An exposed phenylalanine on a β-strand marked this site on a PilZ domain-containing protein from a Nitrospirota bacterium. With a nearby tryptophan and a second phenylalanine, it formed an aromatic patch bordered by acidic side chains and loops. All structures and outcomes described here were predicted by computation, and none was measured in an experiment.

Target sequence: MREELRSTSAEEEALMDLRKIPRIRVHFRSFFSTSHQDGEGAVTDLSTKGCKIVSDRLVQPNTELEVWFFLPDHDRPLKVQLAEVRWTWGRDFGLEFLTMRSEDRDRIGQVLQDQEIGPRV

Starting nanobody (VHH): QVQLQESGGGLVQAGGSLRLSCAASGRTISNYTMGWFRQAPGKEREFVATILSSGGSTYYTDSVKGRFTISRDNAKNTVYLQMNSLKPDDTAVYYCAAGPRSLTRIRNEDWYLYWGQGTQVTVSS

Residues are numbered sequentially along each chain, not by an antibody scheme. In the starting model, the binder's Tyr32, Pro100, Leu113 and Tyr114 covered the target's patch of Phe31, Trp68 and Phe70. CDR1 met target Asp38, while CDR3 hydrogen-bonded to target Glu40 and reached the target loop from Pro72 to Pro77. Each candidate carried changes to the binder and was compared with the template, meaning the best design so far.

Pro100→His + Arg105→Thr + Leu113→Tyr was predicted to weaken binding greatly. No reliable pose emerged, so only the old contacts offered clues. Pro100 and Leu113 had rested on the aromatic patch, and Arg105 had bonded to the backbone of target Pro72 and His74. Crowding of the patch or loss of those bonds could have been responsible.

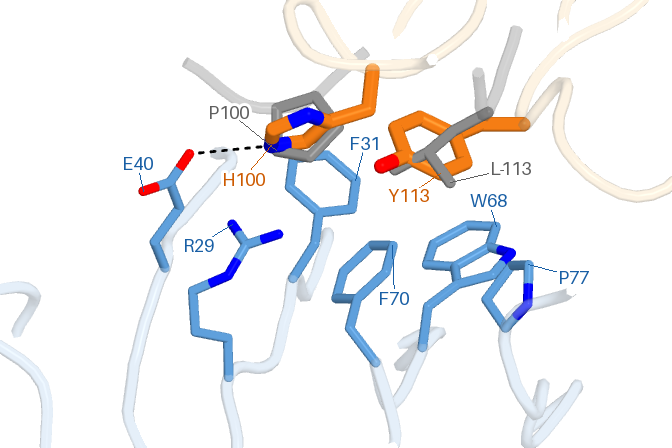
Leu113→Tyr and Pro100→His, with old side chains in gray, new ones in orange and target residues, including Phe31, Trp68 and Phe70, in blue. Each close-up shows one of several predicted models, with close polar atoms joined by dashes; the text follows the consensus of the predictions, so the two can differ.

The candidate with Ser102→His + Asn108→Tyr + Leu113→Gln was predicted to bind far more weakly, and it could not be placed with confidence. Rings replaced small side chains that had hydrogen-bonded to the target's Glu40 and Asp75 backbone, while a polar amide replaced the leucine on the patch. Any of these CDR3 changes might have contributed.

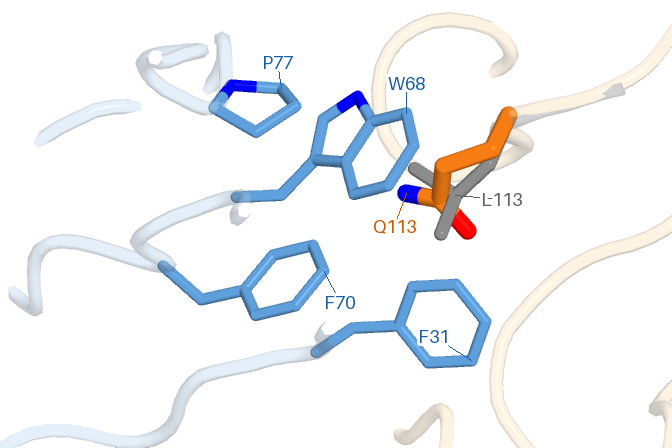
Leu113→Gln beside target Phe31, Trp68, Phe70 and Pro77.

With Arg101→Phe in CDR3, binding was predicted to weaken. The residue's backbone hydrogen bond moved from target Glu40 to Arg29, and the binder's Pro100 and Ser102 also lost their hold on Glu40. Binder Trp111 gave up its bond to the target's Asp75 backbone, although Tyr114 gained one to target Glu66. The phenylalanine probably shifted how the whole loop sat.

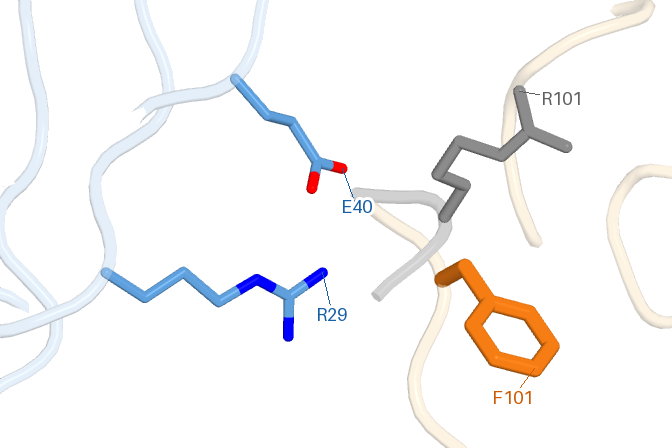
Arg101→Phe with target Arg29 and Glu40.

Arg27→Leu + Pro100→Trp + Trp111→Tyr gave much weaker predicted binding and no dependable pose. In CDR1, leucine could not reproduce the arginine's salt bridge to target Asp38. In CDR3, a bulky ring replaced the compact proline, and a smaller ring replaced the tryptophan that had spanned target Phe70 and Asp75 to Pro77. The effects could not be separated.

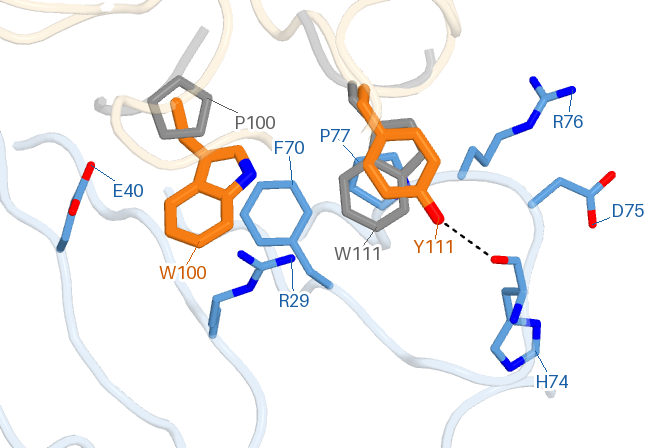
Trp111→Tyr and Pro100→Trp near target Glu40, Phe70 and His74 to Pro77.

Tyr114→Arg left predicted binding about the same, so the template stayed. The tyrosine, at the end of CDR3, had lain against target Phe31 and Trp68, whereas arginine only grazed target Ser33, Glu66 and Trp68. A ring appeared dispensable here, perhaps because a positive charge suited the acidic surroundings.

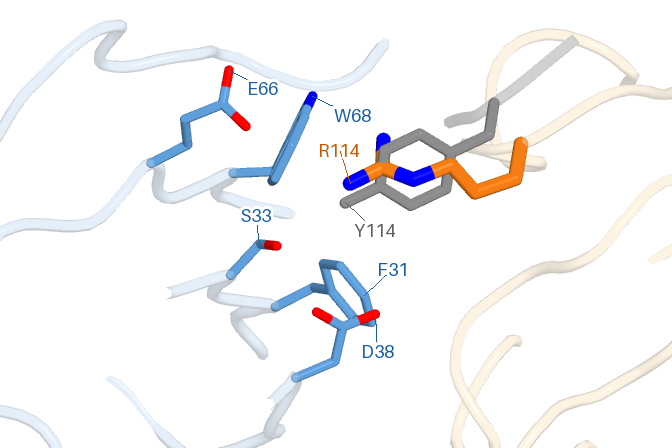
Tyr114→Arg among target Phe31, Ser33, Asp38, Glu66 and Trp68.

Arg27→Ser made little difference to predicted binding and was not kept. Arginine had touched the target's Thr34 backbone and Gln37 besides pairing with Asp38, while serine made only a hydrogen bond to Asp38. The binder's Gln1 and Tyr32 gained contacts as Pro100 and Arg105 lost some, suggesting that the interface could adjust to the missing salt bridge.

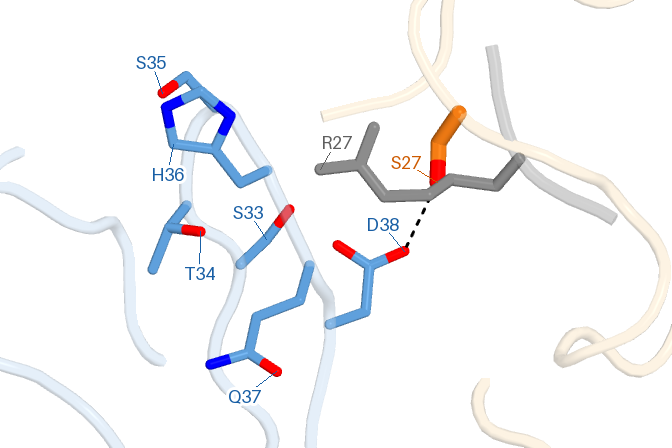
Arg27→Ser alongside the target segment from Ser33 to Asp38.

The Asn108→Asp candidate was predicted to bind about as tightly as the template, which was retained. This CDR3 asparagine had bonded to the backbone of target Asp75; aspartate, lacking a side-chain donor, made no lasting contact. New bonds from binder Ser102 to target Arg29 and from binder Tyr114 to target Glu66 may have offset this and other losses at the binder's Pro100 and Trp111.

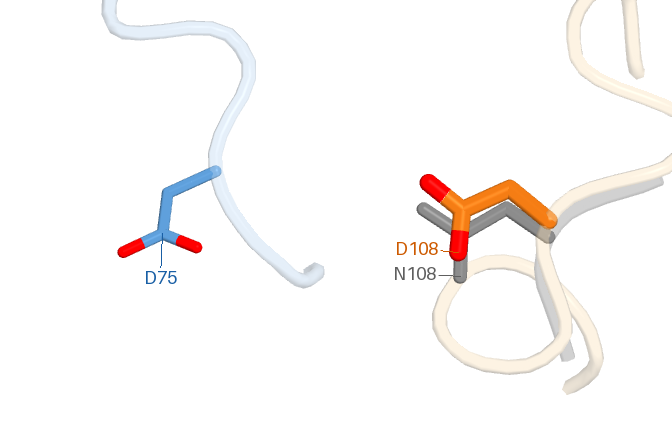
Asn108→Asp next to target Asp75.

Together, Ser102→Gln + Arg105→Pro + Tyr114→Arg were predicted to weaken binding. Position 102 exchanged its bond to target Glu40 for a backbone bond to Arg29, and position 105 let go of the target loop. Arg114 engaged target Ser33 and Trp68 and formed a salt bridge with Glu66. Since Tyr114→Arg alone had been neutral, the cost probably came from one or both of the other changes.

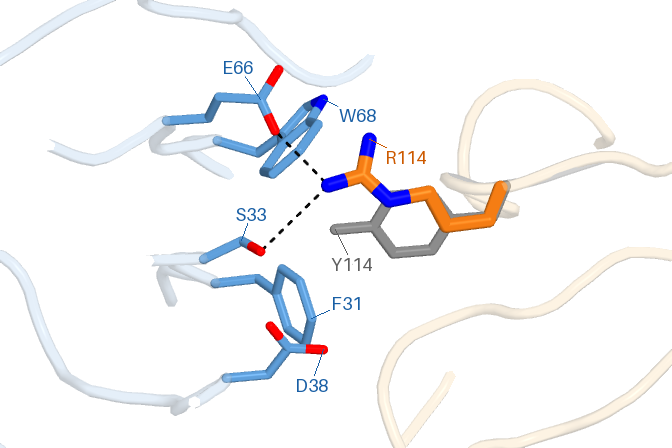
Tyr114→Arg with target Ser33, Glu66, Trp68 and their neighbors.

Tyr114→Glu was predicted to weaken binding sharply. The ring on target Phe31 and Trp68 was gone, and no trustworthy pose remained. Because arginine had been tolerated here, loss of the ring seemed an incomplete explanation. Repulsion from the target's nearby Asp38 and Glu66 was a plausible cause.

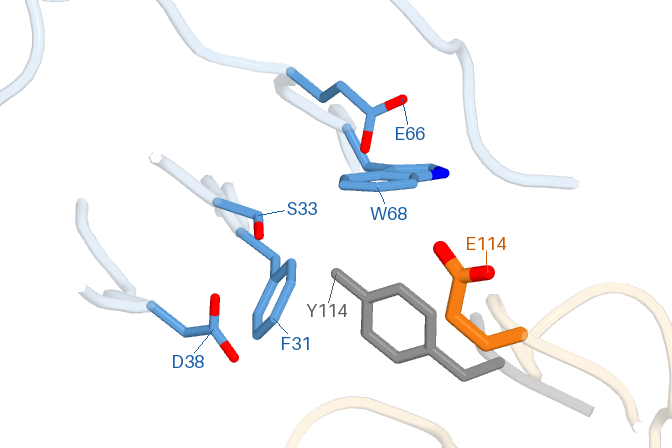
Tyr114→Glu near target Phe31, Asp38, Glu66 and Trp68.

For Arg27→Ile + Asp110→Val + Tyr114→Phe, the prediction was far weaker binding, with the pose left uncertain. The original residues had met target Asp38, Arg76 and the aromatic patch, respectively. Each change removed a charged or polar group, which may have been too much at once, but none was tried alone.

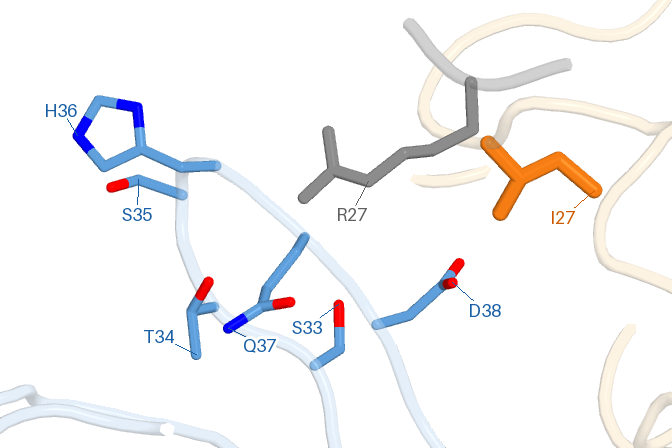
Arg27→Ile beside target residues Ser33 to Asp38.

Leu113→Ile was predicted to strengthen binding, and this candidate became the template. Leucine had touched target Phe31, Trp68 and Phe70; isoleucine kept Phe31 and Trp68, and the adjacent binder Tyr114 gained a hydrogen bond to target Asp38. Branching closer to the backbone may have positioned this end of CDR3 better while keeping the patch covered.

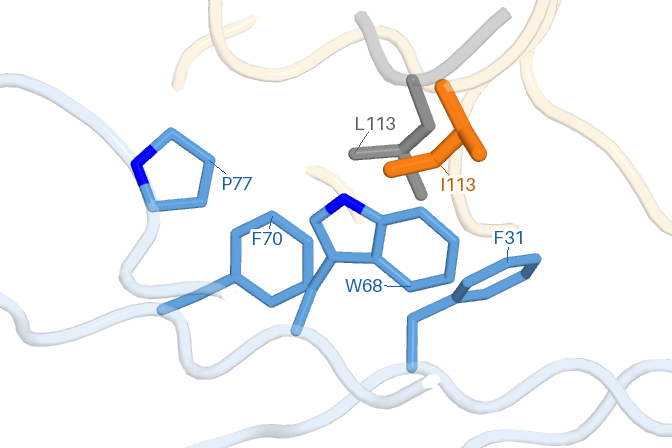
Leu113→Ile against target Phe31, Trp68, Phe70 and Pro77.

The Pro100→Tyr + Trp111→Tyr + Ile113→Val candidate was predicted to bind much more weakly than the new template and had no reliable pose. All the replaced residues had lain on the aromatic patch. Every candidate with an aromatic residue in place of Pro100 fared very poorly, hinting at limited room, though other changes always came with it.

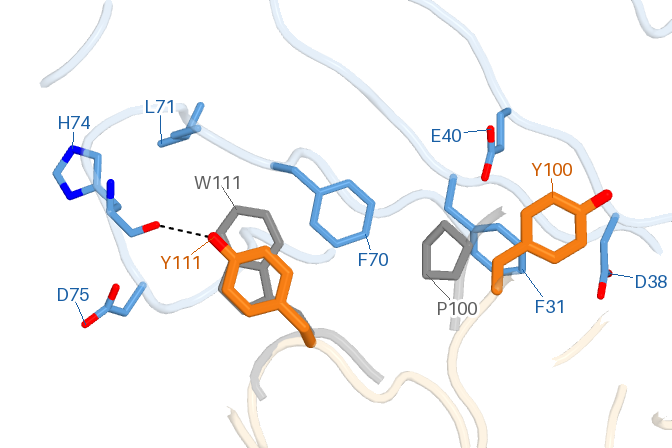
Trp111→Tyr and Pro100→Tyr with target Phe31, Glu40, Phe70 and Asp75.

With Thr33→Asn + Met34→Ile + Asp110→Phe, the nanobody was predicted to bind more tightly, and all three changes were carried forward. CDR1 positions 33 and 34 had no stable target contact before or after. Phe110 lay against target Arg76, as aspartate had, while binder Trp111 lost its packing on target Asp75 to Pro77. An aromatic ring can pair well with arginine, but an indirect effect from CDR1 was also possible.

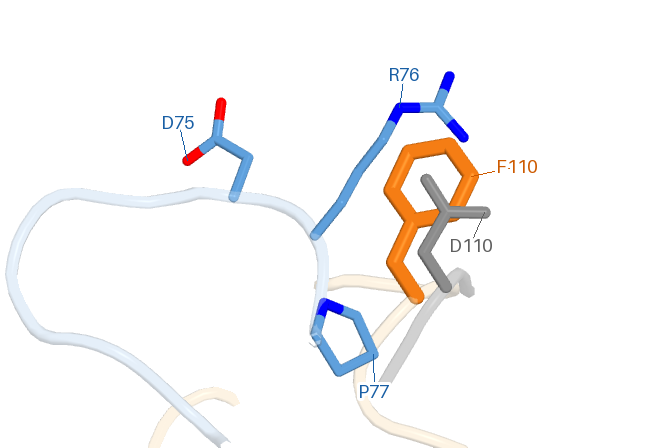
Asp110→Phe beside target Asp75, Arg76 and Pro77.

Leu52→Ile in CDR2 had no appreciable effect on predicted binding and was not adopted. Neither side chain made steady contact with the target, consistent with a conservative swap outside the interface.

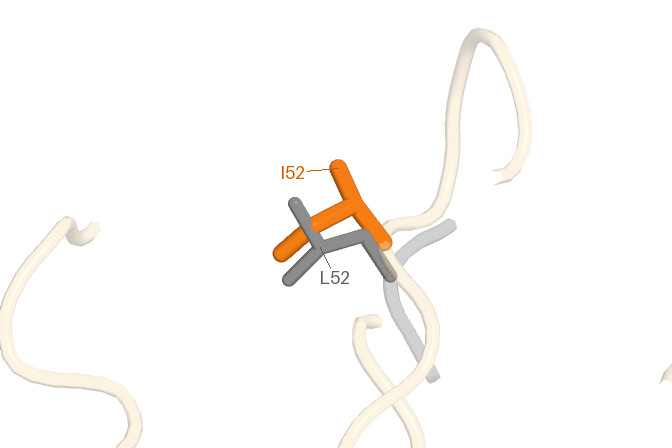
Leu52→Ile, with no target residue close enough to be drawn.

Ile113→Val was predicted to weaken binding, so isoleucine stayed. Both residues touched target Phe31 and Trp68, and the contacts alone did not explain the difference. Valine, one carbon smaller, may have filled the space against the rings less completely.

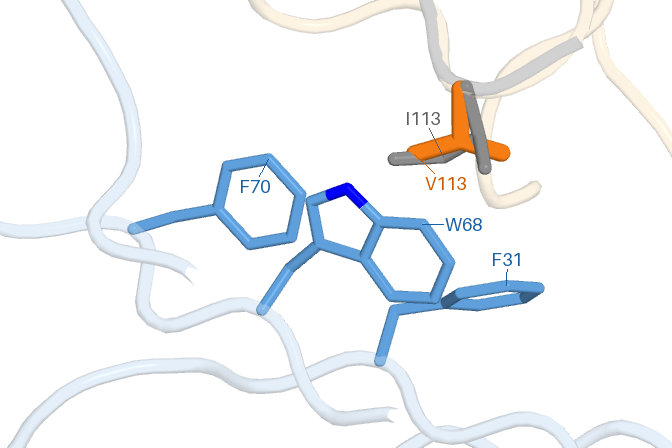
Ile113→Val against target Phe31, Trp68 and Phe70.

Thr104→Asp in CDR3 was predicted to strengthen binding and entered the template. Threonine had made no lasting contact, and aspartate only brushed target Arg29. Binder Trp111 regained its packing on target Asp75, Arg76 and Pro77 but lost its hydrogen bond to the Asp75 backbone. Attraction to Arg29 or a small adjustment of the loop could have accounted for the gain.

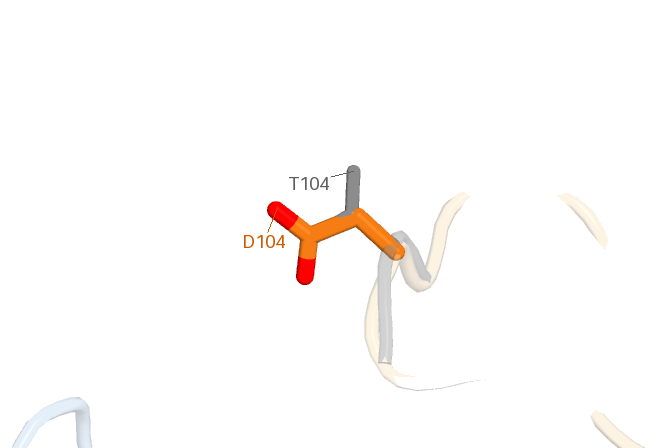
Thr104→Asp, with no target residue near enough to be shown.

The best design overall carried Thr33→Asn + Met34→Ile + Thr104→Asp + Asp110→Phe + Leu113→Ile. It had a confidently modelled interface and was predicted to bind far more tightly than the starting nanobody.

Final sequence: QVQLQESGGGLVQAGGSLRLSCAASGRTISNYNIGWFRQAPGKEREFVATILSSGGSTYYTDSVKGRFTISRDNAKNTVYLQMNSLKPDDTAVYYCAAGPRSLDRIRNEFWYIYWGQGTQVTVSS

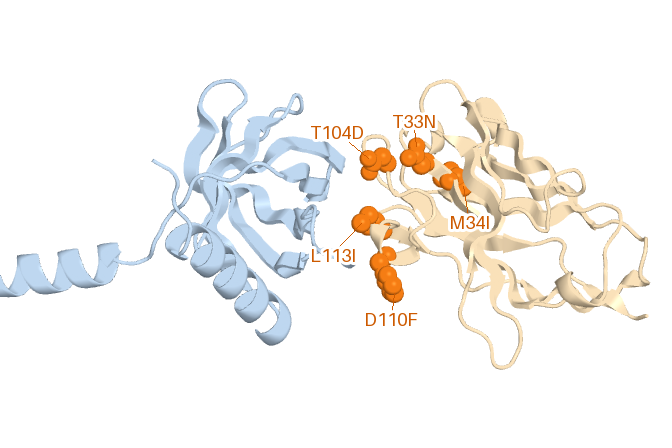
The whole final complex, with the target in pale blue, the binder in pale orange and side chains that differ from the start as orange spheres.

The predictions favored a binder that covered the target's Phe31, Trp68 and Phe70 with well-fitted hydrophobic side chains. In the final design these were Tyr32, Pro100, Leu103, Trp111, Ile113 and Tyr114. The clearest preference was at position 113, where isoleucine outperformed both leucine and valine.

Around that patch, the favored design used polar groups. The backbone at 101 and a small hydroxyl side chain at 102 held target Glu40, with Ser102 also bonding to target Arg29 and an aspartate at 104 lying nearby. Binder Arg27, Tyr32 and Tyr114 met target Asp38, although serine had sufficed at 27. The donors Arg105 and Asn108 bonded to the backbone of the target loop, and Phe110 lay on its Arg76, a change supported only in combination with Asn33 and Ile34.

The predictions argued most directly against glutamate at binder position 114, phenylalanine at 101 and valine at 113. Less certainly, because the changes came in groups, they also disfavored aromatic rings at 100, tyrosine at 111, polar or bulky residues at 113, and replacing the hydrogen-bonding side chains at 102 and 105.